# Fitting a minibinder to an M23 peptidase domain

The surface this binder covers is a stretch of beta strands bordered by loops. The strands display tyrosine and leucine side chains among positively charged arginines, while the loops add a tryptophan, another leucine and some histidines. It belongs to a peptidase M23 domain-containing protein from Actinomycetes.

Target sequence: MTWSGLLLVITTLLPSGPADDAGGTTWRWPLRPAPEVLRPYDPPAHPWEPGHRGVDLAARPGQAVYAAGPGRVGYARDLAGRGVVTVIHGGLRTTYLPVRATVRPGRAVTAGTRIGVVEGALGHCGQVACLHWGLRRGLSYLDPLILVGRSPVRLLPWWDDEPERRVIHSPYTLYH

Starting minibinder, 71 residues: MKEFKEFLKKFIKELKKLGYSKKQIKEYALFLFLEFDDEEEQKELLEFFKNKDPKETAELVVKYIEYNLKQ

Predicted starting complex, target first:
């Protein structure tokens, strides 16, 4: 994206290591157990073009949705007939849809705080209900899988002799 | 900020000219208000569109909104 090109460099610097005891740097899947990714992140070249600004996760109607990390609920509203919840994590924002919210804007959350349930309509995911999960920094959409250690870039041994220790420990441990 | 409110007013006016329903305009304006609540984000948006035709701006912004709402 034109206005997000500067931020692509920053994605490798997510605060996964420097704040060991800052409380709340742990990121977790928004569903339990760790869900299948039905549609991957596929960012558009420009903001007004088709693409996929997050990931679609396999879900069931009524399935509990959890905040992926610590923060505060940004908004929780119906938009275009679907419930949308956002959570602000400092300079990052996660988005969850379609969700019937059980939290109000401004509520403090931690990783794993319930924020709602998956709305039951079968939509763009065909026969399976799904949860769209997004990650944004400023105006830039990012691949939310980097939070849970599933980024494709992890397969490239560029920078560090200790790749496993630098991966965000644990959402897979929590959800099998 | 004041300039972002003026942008929203102009956006709404253009959508009315383009024949969007009151319901659609309300949903689109609400989306922008909720999604661009930080002043740095607002400034970046305004800078990108500062010299663009108002009708073209409205059409691009609607596409952006719809692609976000259809995720």

A script chooses the substitutions, and each variant is built on the running best and compared with it. All structures and effects on binding are a prediction model's estimates, not measurements.

## p.Leu34Ile

Bottom line on p.Leu34Ile: much poorer predicted binding. In the starting design, Leu34 on the binder's second helix rests against the target's Tyr75, Arg77 and Leu79. Isoleucine is similarly greasy but branches closer to the backbone, which may suit the helix or this patch badly. The variant cannot be placed reliably on the target, so that remains a guess. The starting design stays.

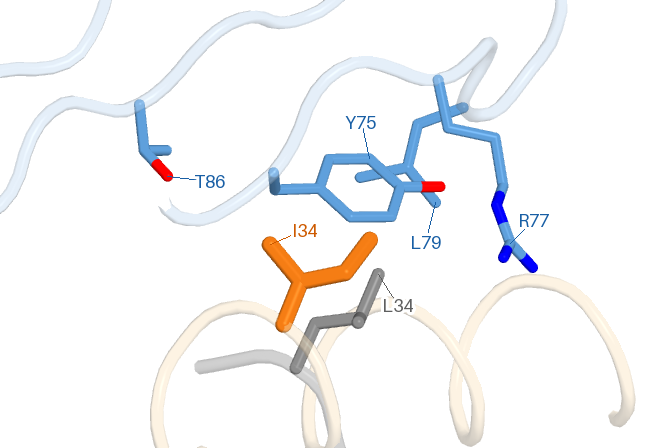
Binder p.Leu34Ile near target Tyr75, Arg77 and Leu79, with the old side chain gray, the new one orange and target residues blue. Here and below, any dashes link polar atoms that lie close in one sampled model; a bond that most other predictions lack is treated as absent in the text.

## p.Leu34Glu and p.Asn68Thr

The variant with p.Leu34Glu and p.Asn68Thr is predicted to bind the target better. Glu34 still lies against target Tyr75 and loses Leu79, but adds a salt bridge to Arg77 and a backbone hydrogen bond to Arg93. On the fourth helix, Thr68 keeps asparagine's hydrogen bond to target Tyr141 and also packs against that residue.

The whole binder shifts, bringing its Glu27 to target Leu79 and Ala80, and its Phe31 to target Tyr75. Pairing an acid with an arginine plausibly helps, though neither substitution is tested alone. Both enter the running best.

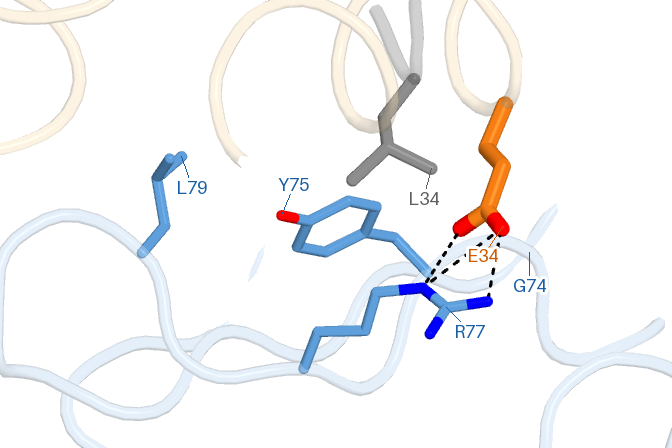
Binder p.Leu34Glu beside target Gly74, Tyr75, Arg77 and Leu79.

## p.Ile65Arg and p.Gln71Glu

Against the target, p.Ile65Arg with p.Gln71Glu makes for a far worse binder in the prediction. Ile65, on the fourth helix, only grazes target Leu79, and the terminal Gln71 brushes a region including target Arg39, His52 and His124. Both positions become charged, and no trustworthy arrangement of the complex emerges. The contacts cannot say which change is responsible, and neither is kept.

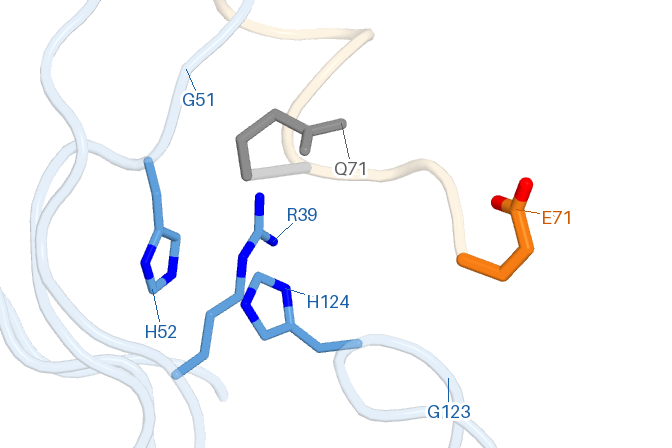
Binder p.Gln71Glu, laid onto the earlier design's pose, near target Arg39, His52 and His124.

## p.Phe48Gln

The substitution p.Phe48Gln is worth a look, because it improves predicted binding. Phe48, on the third helix, touches the target's Pro47, Trp48 and Leu139, and glutamine keeps Trp48 and Leu139. No added contact explains the gain. Perhaps a slimmer, polar side chain sits more comfortably between these loops than a rigid ring does. Gln48 joins Glu34 and Thr68 in the running best.

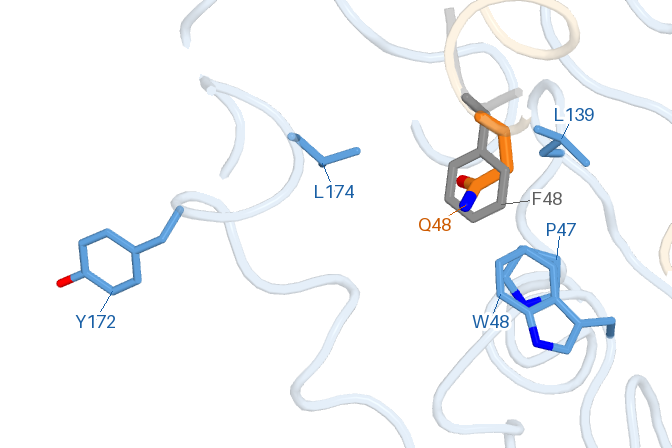
Binder p.Phe48Gln with target Pro47, Trp48 and Leu139.

## p.Glu35Gln

After p.Glu35Gln, the binder is expected to hold the target far more loosely than the running best does. Glu35, on the second helix, forms salt bridges with target Arg93 and Arg136 and a hydrogen bond with Thr86. Glutamine has nearly the same shape and hydrogen-bonds to Thr86 and Arg136, but a neutral amide cannot form salt bridges. This suggests that the charge itself matters between these arginines. Glu35 stays.

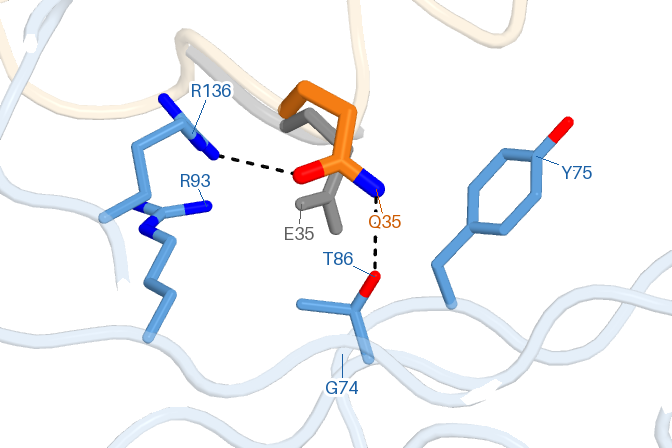
Binder p.Glu35Gln among target Tyr75, Thr86, Arg93 and Arg136.

## p.Phe36Asn

Carrying p.Phe36Asn, the binder is predicted to attach less firmly. Phe36 sits in the loop after the second helix and leans on target Leu139. The small, polar asparagine leaves that leucine and only skims target Arg93, while binder Tyr64 loses its hydrogen bond to the Leu139 backbone. Uncovering a hydrophobic side chain is a likely cost, and the substitution is dropped.

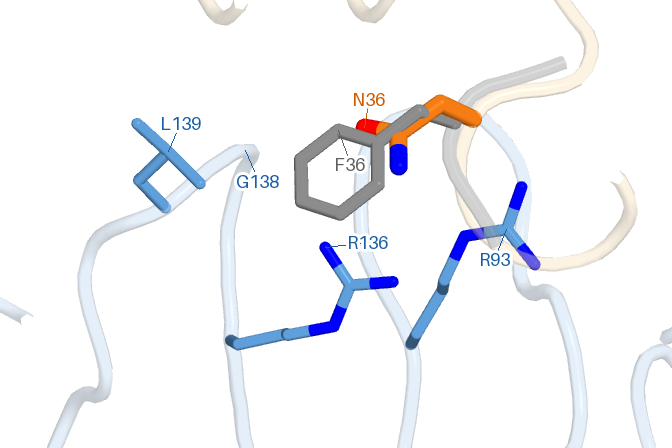
Binder p.Phe36Asn near target Arg93, Arg136 and Leu139.

## p.Lys70Asn

Bottom line on p.Lys70Asn: predicted binding is essentially unaffected. Lys70, at the end of the fourth helix, makes glancing contact with target His124. Asparagine adds a hydrogen bond to target Arg82 and a backbone one to His124, but binder Thr68 loses its bond to target Tyr141. The changes may cancel, or the new bonds may be worth little more than bonds to water. The running best stands.

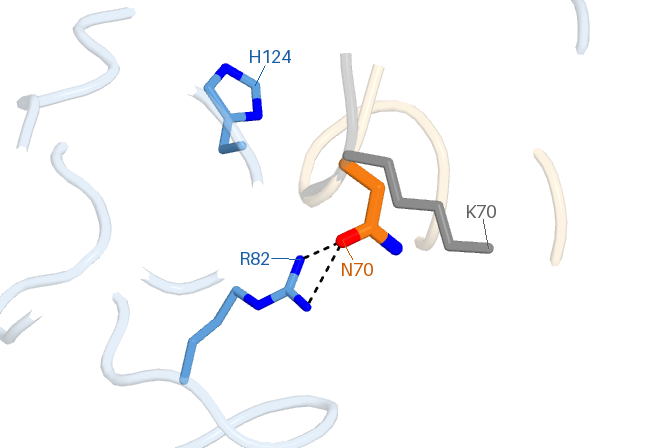
Binder p.Lys70Asn beside target Arg82 and His124.

## p.Leu45Phe and p.Lys70Asn

The variant with p.Leu45Phe and p.Lys70Asn binds the target worse in the model. On the third helix, Phe45 touches target Leu139 as leucine does, and Asn70 again bonds to target Arg82. Nearby contacts rearrange, with binder Glu35 leaving target Tyr75 and binder Glu41 switching from target Arg93 to Arg136. Since p.Lys70Asn alone is neutral, the bulkier ring at 45 is the likelier cause. Neither is kept.

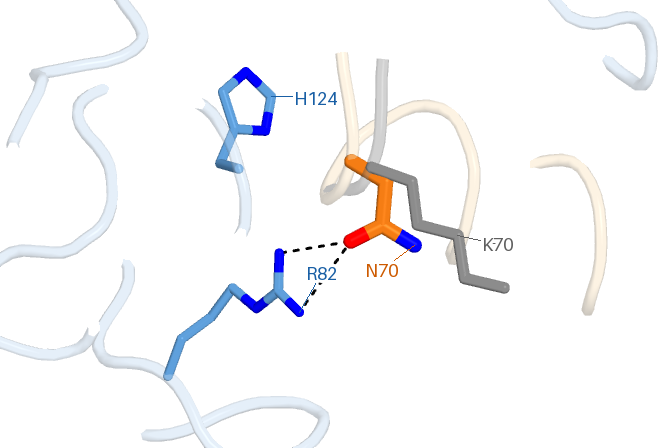
Binder p.Lys70Asn in the paired variant, with target Arg82 and His124.

## p.Leu30Arg and p.Leu45Ile

Against the target, p.Leu30Arg with p.Leu45Ile makes for a binder of about the same predicted strength. Leu30, on the second helix, lies along target Arg77. Arginine keeps that contact despite bringing like charges together, perhaps because its flexible tip can remain in water. Ile45 preserves the hydrophobic contact with target Leu139. The pair is tolerated but not carried forward.

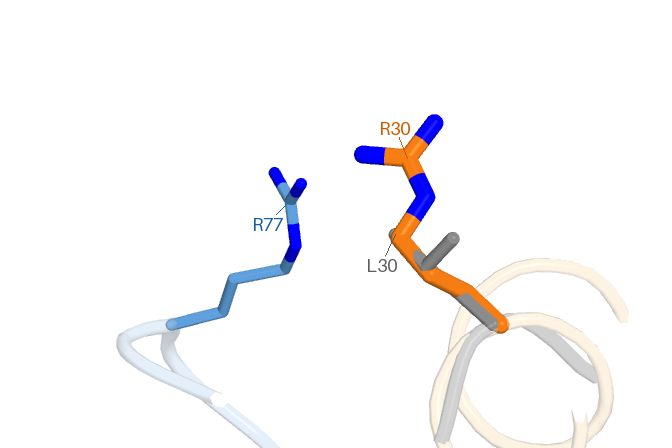
Binder p.Leu30Arg next to target Arg77.

## p.Gln71Ser

The substitution p.Gln71Ser is worth a look, because it hardly moves predicted binding. Gln71 touches target Gly51 and makes a backbone hydrogen bond to His124. Serine bonds to target His52, Asp56 and His124, and through the backbone to Arg39, while binder Leu45 slips off target Leu139. Chain ends are often mobile, so this richer network may be too fleeting to pay. Gln71 remains.

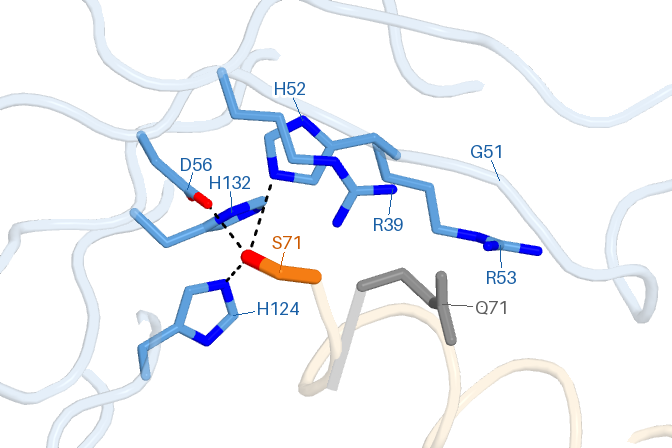
Binder p.Gln71Ser among target Arg39, His52, Asp56 and His124.

## p.Phe36Tyr

After p.Phe36Tyr, the modelled binder holds on more loosely than the running best does. Tyrosine keeps the loop's contact with target Leu139 and also reaches Arg136. Elsewhere, binder Glu44 leaves target Gly138, binder Lys63 leaves target Trp48, and binder Tyr64 loses its bond to the Leu139 backbone. Making room for the added hydroxyl may disturb the wider fit, so Phe36 is retained.

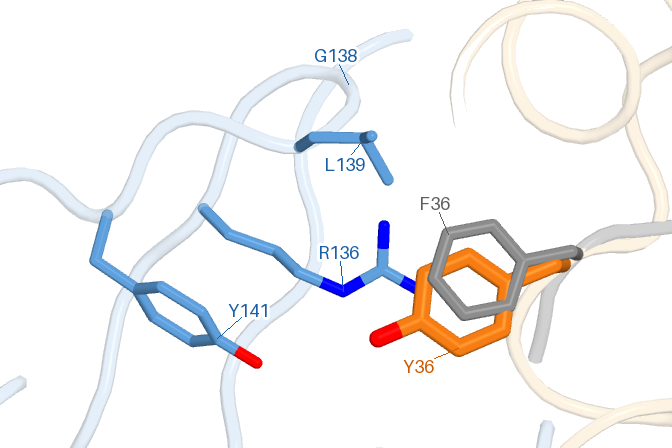
Binder p.Phe36Tyr with target Arg136, Gly138, Leu139 and Tyr141.

## p.Phe31Leu and p.Lys70Tyr

Carrying p.Phe31Leu and p.Lys70Tyr, the binder is expected to attach much less firmly. On the second helix, Leu31 meets target Tyr75 and Leu79 just as phenylalanine does. Tyr70 trades lysine's faint contact with target His124 for packing against Arg82. Binder Glu35 loses target Tyr75, and binder Tyr64 loses its bond to target Leu139. Leucine may cover the strands less fully, or tyrosine may displace the helix end. The effects cannot be separated, and both substitutions are dropped.

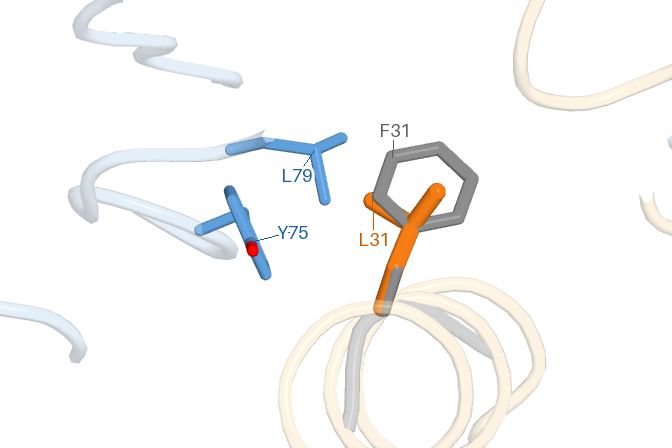
Binder p.Phe31Leu against target Tyr75 and Leu79.

## p.Leu30Gln and p.Thr68Ser

Bottom line on p.Leu30Gln with p.Thr68Ser: computed binding stays about level. Gln30 takes over leucine's contact with target Arg77. Ser68, like threonine, touches target Tyr141 and hydrogen-bonds to it. Position 30 again looks permissive, and threonine's methyl group seems dispensable, at least in this pairing. The running best is unchanged.

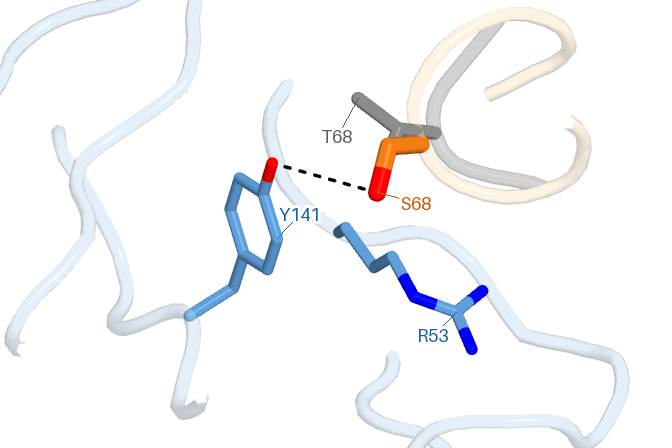
Binder p.Thr68Ser near target Arg53 and Tyr141.

## p.Gln71Met

The p.Gln71Met variant is predicted to bind the target about as well. Methionine gives up glutamine's contact with target Gly51, settles against Leu97, His124 and His132, and moves the backbone hydrogen bond from His124 to His52. A greasy side chain thus fares much like the small, polar serine, suggesting that this terminal position contributes little. The substitution is not adopted.

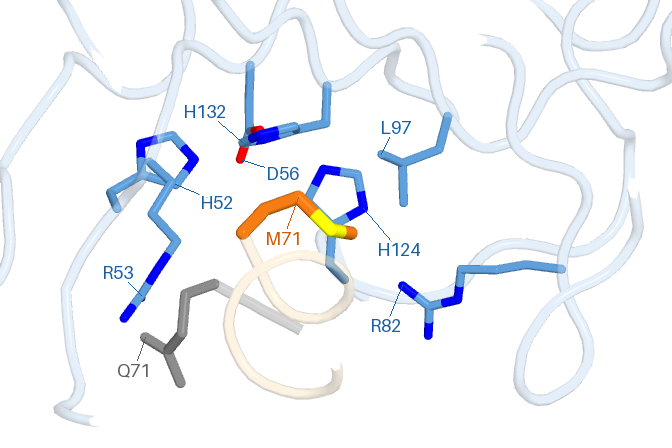
Binder p.Gln71Met among target His52, Leu97, His124 and His132.

## p.Glu35Tyr

Against the target, p.Glu35Tyr makes for a far worse predicted binder. Tyrosine still touches target Tyr75 and Thr86 and forms hydrogen bonds to Arg136 and Tyr141, but glutamate's salt bridges are gone. Binder Asp38 and Glu41 pick up bridges to target Arg93 and Arg136, respectively, without rescuing the result. Together with p.Glu35Gln, this argues that the negative charge is needed at this particular spot. Glu35 stays.

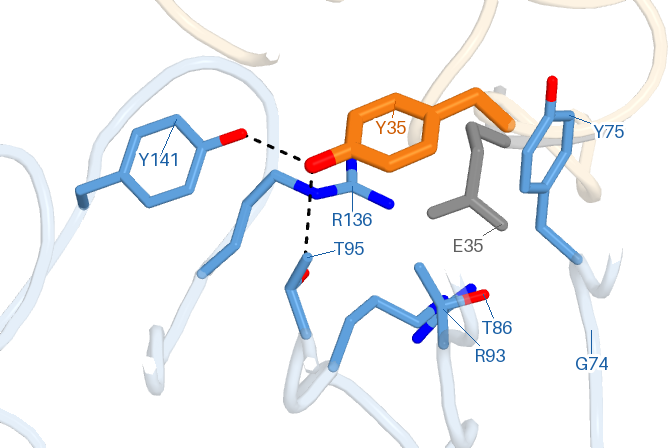
Binder p.Glu35Tyr with target Tyr75, Thr86, Arg93, Arg136 and Tyr141.

## p.Phe31Ile and p.Gln48Phe

Pairing p.Phe31Ile with p.Gln48Phe is worth a look, because it sharply impairs predicted binding. Ile31 keeps target Leu79 but loses Tyr75, while Phe48 keeps target Trp48 but loses Leu139. Binder Glu35 also parts from target Thr86. Restoring Phe48 undoes an earlier gain, and removing the ring at 31 probably adds to the damage, though that change is never tested alone. Neither is kept.

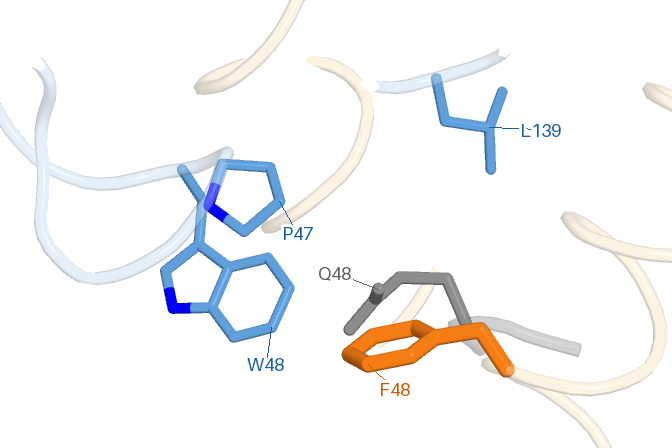
Binder p.Gln48Phe beside target Pro47, Trp48 and Leu139.

## p.Leu30Phe and p.Phe36Tyr

After p.Leu30Phe and p.Phe36Tyr, the binder's predicted hold is far looser than that of the running best. Phe30 still lies against target Arg77, but binder Glu34 loses its salt bridge to that arginine. Tyr36 again adds target Arg136 to its Leu139 contact, and binder Gln48 leaves target Trp48. Since p.Phe36Tyr alone costs less, the ring at 30 may compound the loss by crowding Arg77 in a way that flexible arginine and glutamine do not. Both are dropped.

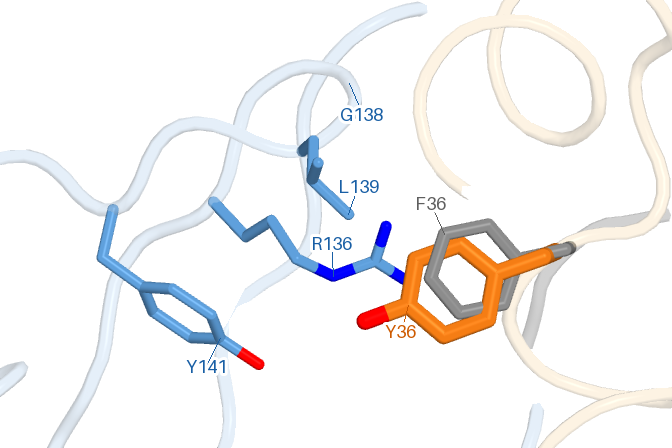
Binder p.Phe36Tyr in the paired variant, near target Arg136, Gly138 and Leu139.

## What this target wants from a binder

The best design overall carries p.Leu34Glu, p.Phe48Gln and p.Asn68Thr, and is predicted to bind far better than the starting design.

Final sequence: MKEFKEFLKKFIKELKKLGYSKKQIKEYALFLFEEFDDEEEQKELLEQFKNKDPKETAELVVKYIEYTLKQ

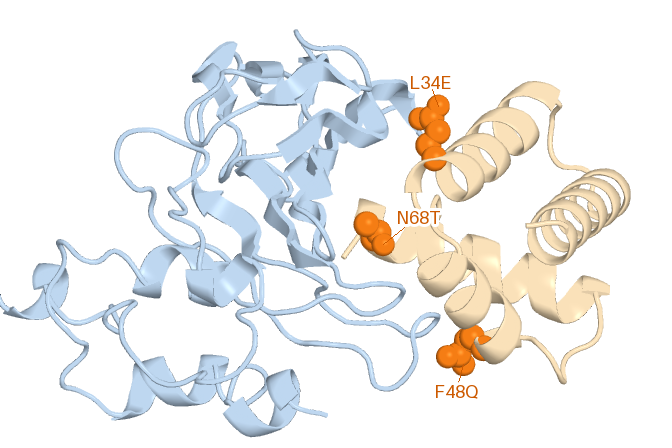
The whole final complex, with the target pale blue, the binder pale orange and the side chains that differ from the start as orange spheres.

The predictions favor acids facing the arginines on the target's strands. The clearest case is binder Glu35, paired with target Arg93 and Arg136, where both neutral replacements cost heavily. Binder Glu34 extends the pattern to target Arg77, although its gain comes jointly with Thr68. At 68, a small side chain with a hydroxyl appears to suit target Tyr141.

Around those charges, the predictions favor closely fitted packing. Binder Phe36 does better on target Leu139 than asparagine or tyrosine, and position 45 seems to prefer leucine or isoleucine to a ring. At 48, beside target Trp48, glutamine beats phenylalanine. Binder Phe31 looks worth keeping over target Tyr75 and Leu79, though the evidence comes only from paired substitutions. Binder Tyr64 and Tyr67 also cover the target's loops but are untested.

The changes to avoid are neutralizing position 35, placing isoleucine at 34, combining Arg65 with Glu71 and, probably, putting a ring at 30. Extra contacts at binder positions 70 and 71 bring no predicted gain, so preserving the central salt bridges and the packing around them comes first.